Target, an acylphosphatase from Eubacteriales: MEVIREHLVFTGRVQGVGFRYRASHLAGHYGVTGWIRNNYDGSVEAEMQGREEILDQIIQSLKQDSYIRIDWVTRDRMEPKPEERRFSVRY

Starting design, a 68-residue minibinder: MRRIEVVYGSPEDVAERLRATFPRLLAGPRENDDGSWTLTFIDPDGEEATVTLAASIDARLVLERLAR

Structure prediction before any mutation:
């Protein structure tokens, strides 16, 4: 299965609820690379790179969290960064 | 290619946001095996975008609101 990269935007009750921590933990567990940050408009923005099935699993896990309430997820395919080795929090 | 996954929202709020986001519904609704629904829109750039509505969202009511 091919490695892909997606730009993601999550809206809902996604800031101040441990979202970035949980996403980073899942990314580290599955070897997904990229970054995540809080936007000033209240959304959480990320780029995630890995196998599509794994990105789907991470997003599904975040949807099922009892304290995070995702209303909408926007997913846009983008160019992979083959040298990327980590998943980081940006500010 | 853009995909939108709508996880939560009243049919009214979802329809309002979809109407504000997309100029035209191209296809759907199509029920998925898990009870969710897929709609296909044309975005403002003329590109196809897919929207998946979670099973808990009443897709028929969303479509009724969009048709207004």
């Amino acid at each position: 299965m091919e490695v892909i990269r997606e730009h993601l935007v999550f809206t809902g009750r996604v800031q101040g609820v441990g979202f970035r921590y949980r996403a980073s933990h899942l990314a580290g567990h599955y070897g997904v690379t990229g970054w995540i940050r809080n936007n000033y408009d209240g959304s959480v923005e990320a780029e995630m790179q890995g196998r599509e099935e794994i990105l789907d699993q991470i997003i599904q896990s975040l949807k099922q969290d009892s304290y995070i309430r995702i209303d909408w997820v926007t997913r846009d395919r983008m160019e992979p960064k083959p040298e990327e080795r980590r998943f980081s929090v940006r500010y | 290619m853009r995909r939108i996954e709508v996880v939560y929202g009243s049919p009214e709020d979802v329809a309002e946001r979809l109407r504000a986001t997309f100029p035209r519904l191209l296809a759907g609704p199509r029920e998925n095996d898990d009870g969710s629904w897929t709609l296909t829109f044309i975005d403002p750039d003329g590109e196809e975008a897919t929207v998946t509505l979670a099973a808990s969202i009443d897709a028929r009511l969303v479509l009724e609101r969009l048709a207004r």

The site centres on the target strand from Asp71 to Arg77, with Arg69 and Ile70 in the preceding loop, Glu6 on another strand, and Glu52 and Lys63 in helical positions. The binder's first strand and the loop after it run alongside, forming backbone hydrogen bonds to target Asp71, Val73 and Arg75. Binder Ile4, Val6, Arg17 and Leu18 gather around target Trp72.

Every structure and outcome here is computed, and none comes from a binding measurement. All mutations are in the binder, and each variant is built from and compared with the best design so far.

## E5K + R17S

In the binder's first strand, Glu5 forms salt bridges with target Lys63 and Arg75. In its first helix, Arg17 hydrogen-bonds to target Thr11 and rests on Trp72. What does E5K + R17S do?

Prediction: The variant binds far more weakly in the model, and no reliable bound arrangement emerges. Lysine probably repels the positive residues that glutamate attracts, though shortening residue 17 may also matter.

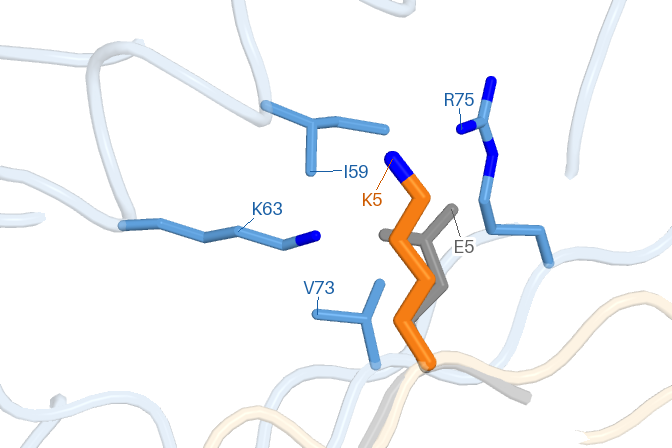
E5K overlaid on the earlier design's pose near target Lys63 and Arg75, with the old side chain gray, the new one orange and target residues blue. Throughout, dashed lines are the polar contacts of just the one model drawn; the text follows the consensus of the predictions, so the two can differ.

## V7N + R17M

Binder Val7, in the loop, lies against target Lys63, Ile70 and Asp71, while binder Arg17 meets target Thr11 and Trp72. How does V7N + R17M fare?

Prediction: The modelled interface deteriorates sharply. Asn7 hydrogen-bonds to target Lys63 and the Ile70 backbone, and Met17 keeps only the Trp72 contact. Binder Ile4 and Leu18 leave that tryptophan, so the new polar bonds may be poor compensation for lost nonpolar packing.

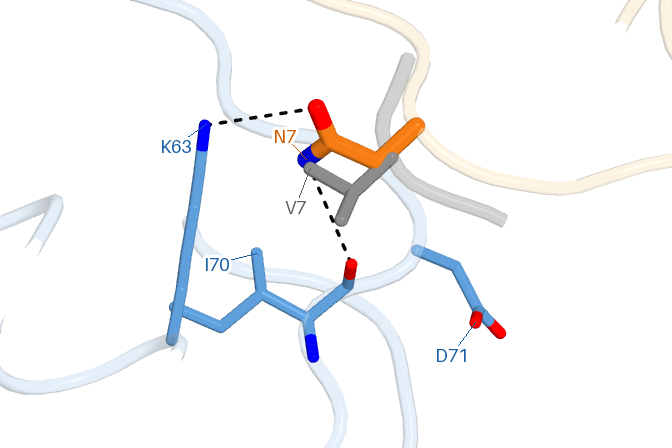
V7N with target Lys63, Ile70 and Asp71.

## R2K + E47R

Binder Arg2 lies against target Thr74 and forms a salt bridge with Asp76. Glu47, in the binder's fifth strand, has no lasting target contact. What follows from R2K + E47R?

Prediction: This variant is expected to bind more tightly, and both mutations carry forward. Lys2 keeps the packing while Arg47 takes over the salt bridge. Replacing a negative charge with a positive one near target Asp76 plausibly helps, but neither mutation is tested alone.

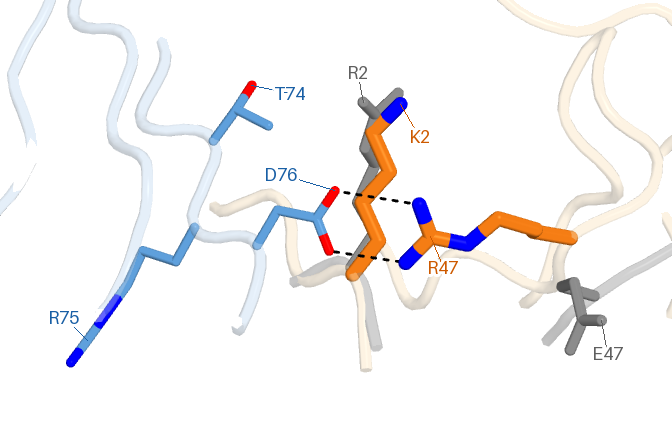
R2K + E47R with target Thr74, Arg75 and Asp76.

## K2R + R3L

Binder Lys2 touches target Thr74 and Asp76. Its strand neighbour Arg3 forms salt bridges with target Glu6 and Glu52 and lies along Arg75, despite their like charges. What happens with K2R + R3L?

Prediction: Modelled binding is weaker. Arg2 packs as the lysine does, but Leu3 retains only the backbone bond to target Arg75. The lost salt bridges probably outweigh any relief from repulsion.

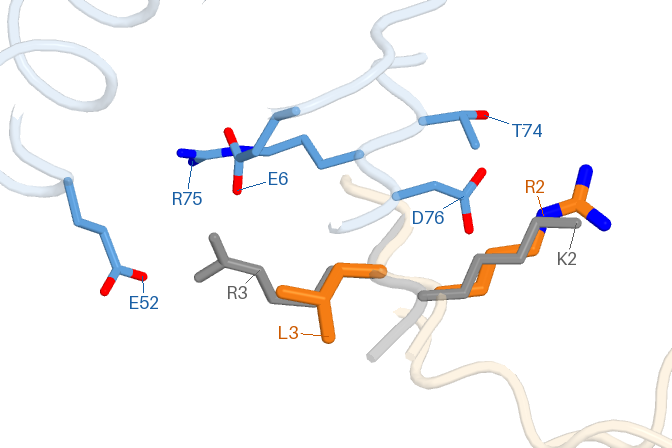
K2R + R3L with target Glu6, Glu52, Thr74, Arg75 and Asp76.

## E5P + R47N

Binder Glu5 pairs with target Lys63 and bonds through its backbone to Val73, while binder Arg47 pairs with target Asp76. What is the effect of E5P + R47N?

Prediction: Much weaker binding is expected, and the binder cannot be placed with confidence. Proline lacks the amide hydrogen used in strand pairing, so it may disrupt the joined strands. Both mutations also remove charges that form salt bridges.

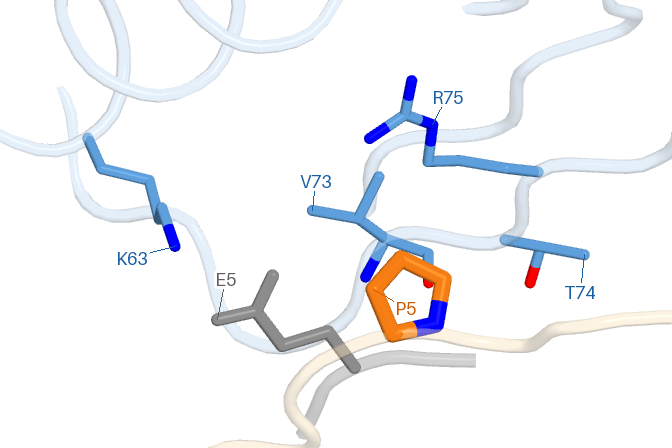
E5P overlaid on the earlier design's pose, with target Lys63, Val73, Thr74 and Arg75.

## K2H + Y8K

Binder Lys2 contacts target Thr74 and Asp76. Tyr8, in the binder's loop, leans on target Arg69 and Asp71 and shares a backbone bond with the latter. How does K2H + Y8K compare?

Prediction: The modelled interface deteriorates. His2 hydrogen-bonds to target Asp76 but leaves Thr74, and Lys8 preserves the tyrosine's contacts. Reduced packing at position 2 could contribute, though the contacts offer no clear explanation.

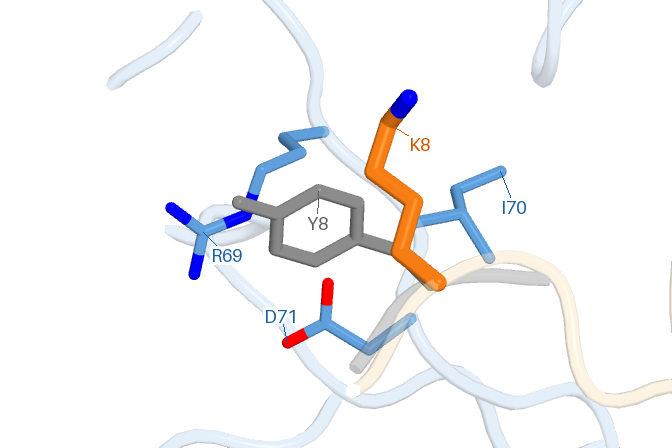
Y8K with target Arg69, Ile70 and Asp71.

## V7P + G9L

Binder Val7 sits against target Lys63, Ile70 and Asp71, with a backbone bond to Asp71. Gly9, in the same loop, makes no consistent contact. What does V7P + G9L change?

Prediction: The variant is predicted to bind more weakly. Pro7 keeps the packing and Leu9 reaches target Asp71 and Trp72, but binder residues 7 and 8 lose their backbone bonds to Asp71. Proline's inability to donate such a bond is a likely cause.

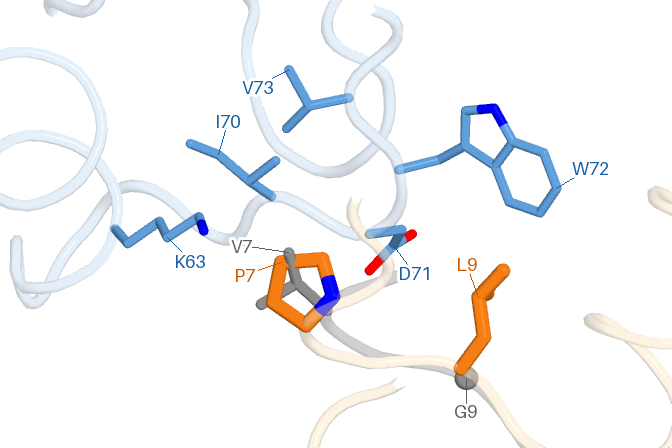
V7P + G9L with target Lys63, Ile70, Asp71 and Trp72.

## Y8R + G9D

Binder Tyr8 rests on target Arg69 and Asp71, and binder Gly9 has no regular partner. What comes of Y8R + G9D?

Prediction: The modelled interface improves, and both mutations are kept. Arg8 holds the backbone bond and adds a salt bridge to target Asp71, although it sits near positive Arg69. Asp9 hydrogen-bonds to target Trp72, while binder Arg17 loses its bond to target Thr11. The new polar contacts probably account for the gain, in unknown shares.

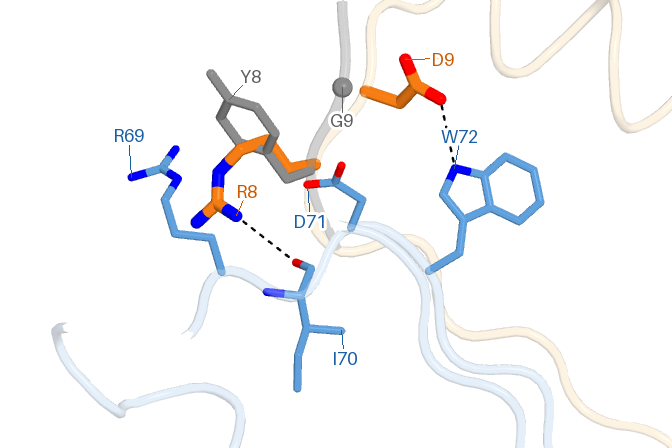
Y8R + G9D with target Arg69, Ile70, Asp71 and Trp72.

## V7I + T21E

Binder Val7 nestles against target Lys63, Ile70 and Asp71, whereas Thr21, in the binder's first helix, has no stable contact. How does V7I + T21E turn out?

Prediction: Tighter binding is computed, making this the best design so far. Ile7 has the same partners as valine, and Glu21 makes no lasting contact either. Isoleucine may fill the space better, but the contacts do not show which mutation helps.

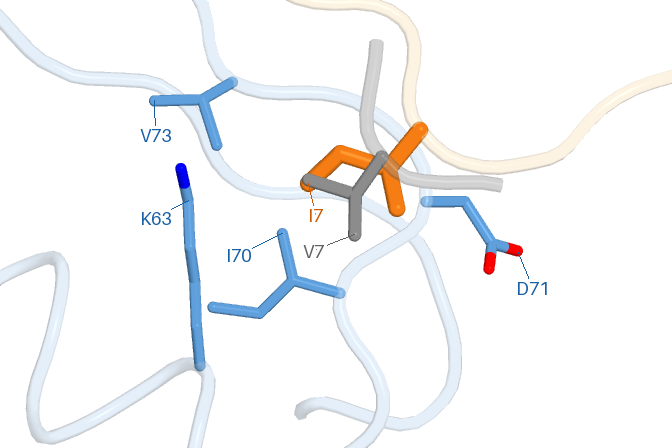
V7I with target Lys63, Ile70, Asp71 and Val73.

## E5L + D9S

Binder Glu5 forms a salt bridge with target Lys63, and binder Asp9 hydrogen-bonds to target Trp72. What does E5L + D9S do?

Prediction: The design is expected to bind more weakly. Leu5 keeps just the backbone bond to target Val73, Ser9 only grazes Trp72, and binder Ile4 slips off target Thr74. Either lost polar contact could explain the decline.

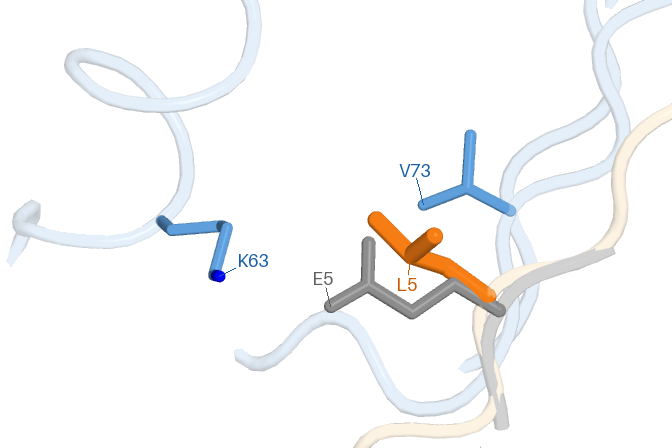
E5L with target Lys63 and Val73.

## K2F + R47L

Binder Lys2 lies against target Thr74 and Asp76, while binder Arg47 now only brushes Asp76. What results from K2F + R47L?

Prediction: Computed binding weakens. Phe2 touches the same residues as lysine, and Leu47 has no persistent contact. Removing positive charge around the acidic Asp76 is a plausible cost, even without a firm salt bridge to break.

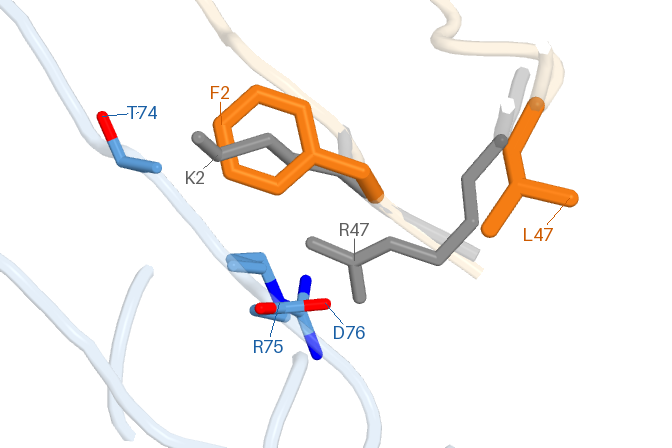
K2F + R47L with target Thr74, Arg75 and Asp76.

## R3M + R47E

Binder Arg3 pairs with target Glu6 and Glu52, and binder Arg47 makes marginal contact with target Asp76. How does R3M + R47E fare?

Prediction: The modelled interface deteriorates. Met3 retains the packing and backbone bond with target Arg75 but cannot form salt bridges, and Glu47 finds no steady partner. Both changes probably reduce attraction to this acidic part of the target.

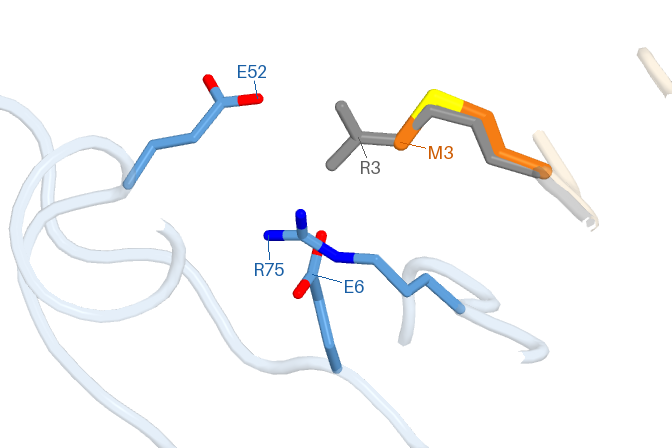
R3M with target Glu6, Glu52 and Arg75.

## R3E + E5A

Salt bridges link binder Arg3 to target Glu6 and Glu52, and binder Glu5 to target Lys63. What happens with R3E + E5A?

Prediction: Weaker binding is expected. Glu3 and Ala5 keep only their backbone bonds, to target Arg75 and Val73 respectively. This suggests that matched side-chain charges add to what strand pairing provides.

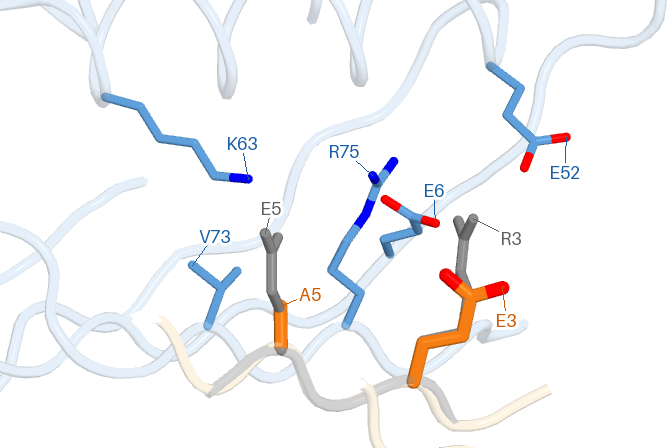
R3E + E5A with target Glu6, Glu52, Lys63, Val73 and Arg75.

## E5L + R17M

Binder Glu5 pairs with target Lys63, and binder Arg17 rests against target Trp72. Where does E5L + R17M lead?

Prediction: The variant is predicted to bind far more weakly. Leu5 loses the salt bridge but keeps its backbone bond, and Met17 still touches Trp72. The drop exceeds that of E5L + D9S, hinting that Arg17 contributes something its contacts do not reveal.

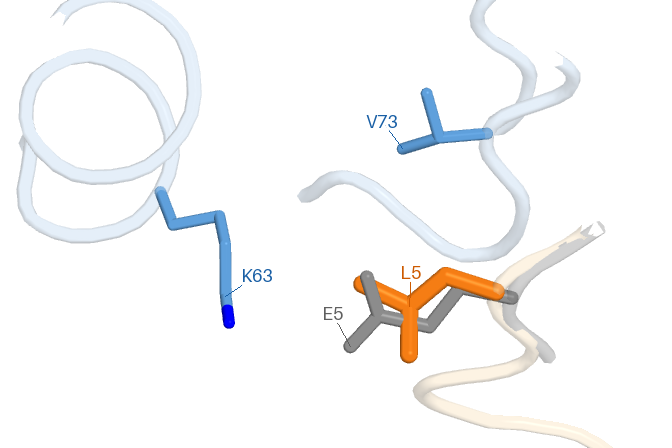
E5L with target Lys63 and Val73.

## E5Q + V6I

Next to binder Glu5 and its salt bridge to target Lys63, binder Val6 contacts target Trp72. What is the effect of E5Q + V6I?

Prediction: The modelled interface deteriorates. Gln5 makes a hydrogen bond to Lys63 in place of the salt bridge, and Ile6 stays on Trp72. The charge at position 5 seems to matter, although extra bulk at position 6 could also be responsible.

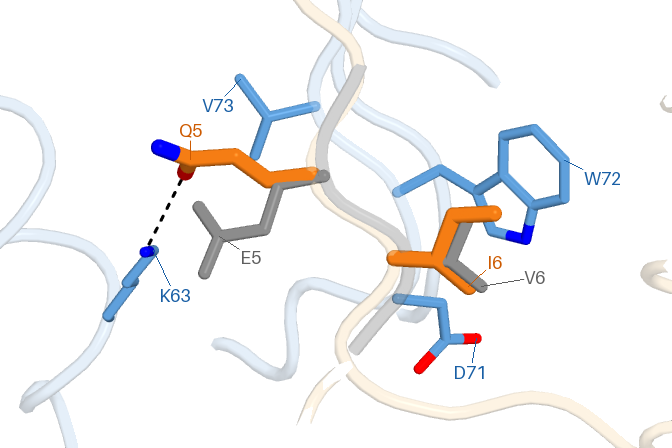
E5Q + V6I with target Lys63, Asp71, Trp72 and Val73.

## K2D + I7R

Binder Lys2 touches target Thr74 and Asp76, and binder Ile7 fits against target Lys63, Ile70 and Asp71. How does K2D + I7R compare?

Prediction: Computed binding is much weaker, with no dependable placement of the binder. Charge repulsion is a reasonable guess, since Asp2 would face target Asp76 and Arg7 would crowd target Lys63.

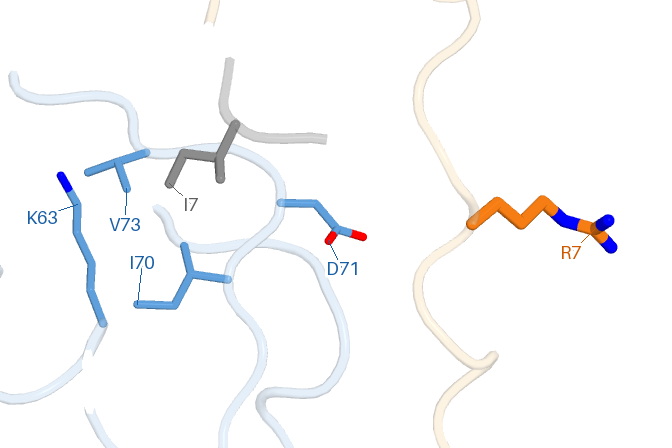
I7R overlaid on the earlier design's pose, with target Lys63, Ile70 and Asp71.

## I4Q + R8D

Binder Ile4 lies across target Trp72 and Thr74. Binder Arg8 leans on target Arg69 and forms a salt bridge with Asp71. What follows from I4Q + R8D?

Prediction: The modelled interface deteriorates greatly. Gln4 still touches Thr74 but trades packing against Trp72 for a hydrogen bond. Asp8 keeps only the backbone bond and puts a negative charge beside Asp71. Lost nonpolar contact and charge repulsion probably both contribute.

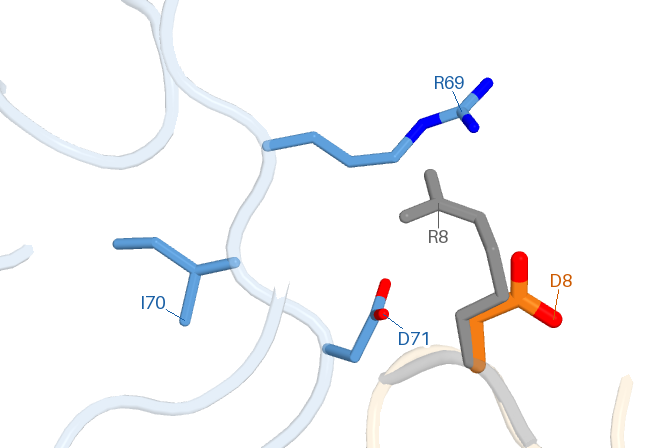
R8D with target Arg69, Ile70 and Asp71.

## Which design is best overall?

The best design carries R2K + V7I + Y8R + G9D + T21E + E47R. It is predicted to bind far more tightly than the starting design, and its interface is modelled with confidence.

Its sequence: MKRIEVIRDSPEDVAERLRAEFPRLLAGPRENDDGSWTLTFIDPDGREATVTLAASIDARLVLERLAR

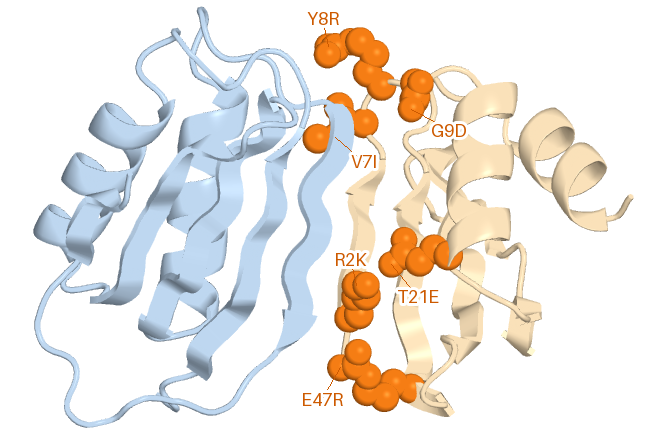
The whole final complex, with the target pale blue, the binder pale orange and side chains that differ from the start as orange spheres.

## What does this target want from a binder?

The predictions favor a strand and loop whose backbone pairs with target Asp71, Val73, Arg75 and Arg77. Because mutations come in pairs, the preferences at single positions are inferences.

Along this stretch, the favored charges complement the target's. Binder Arg3 meets target Glu6 and Glu52, binder Glu5 meets target Lys63, and binder Arg8 meets target Asp71. Positive residues at binder positions 2 and 47 suit the surroundings of target Asp76.

Around target Trp72, the models favor nonpolar side chains at binder positions 4, 6, 14 and 18, arginine at 17, and a hydrogen-bond acceptor such as aspartate at 9. Position 7 suits a branched nonpolar residue such as isoleucine.

The predictions argue against proline at binder positions 5 and 7, against removing or reversing the matched charges, and against exchanging nonpolar packing at positions 4 and 7 for side-chain hydrogen bonds.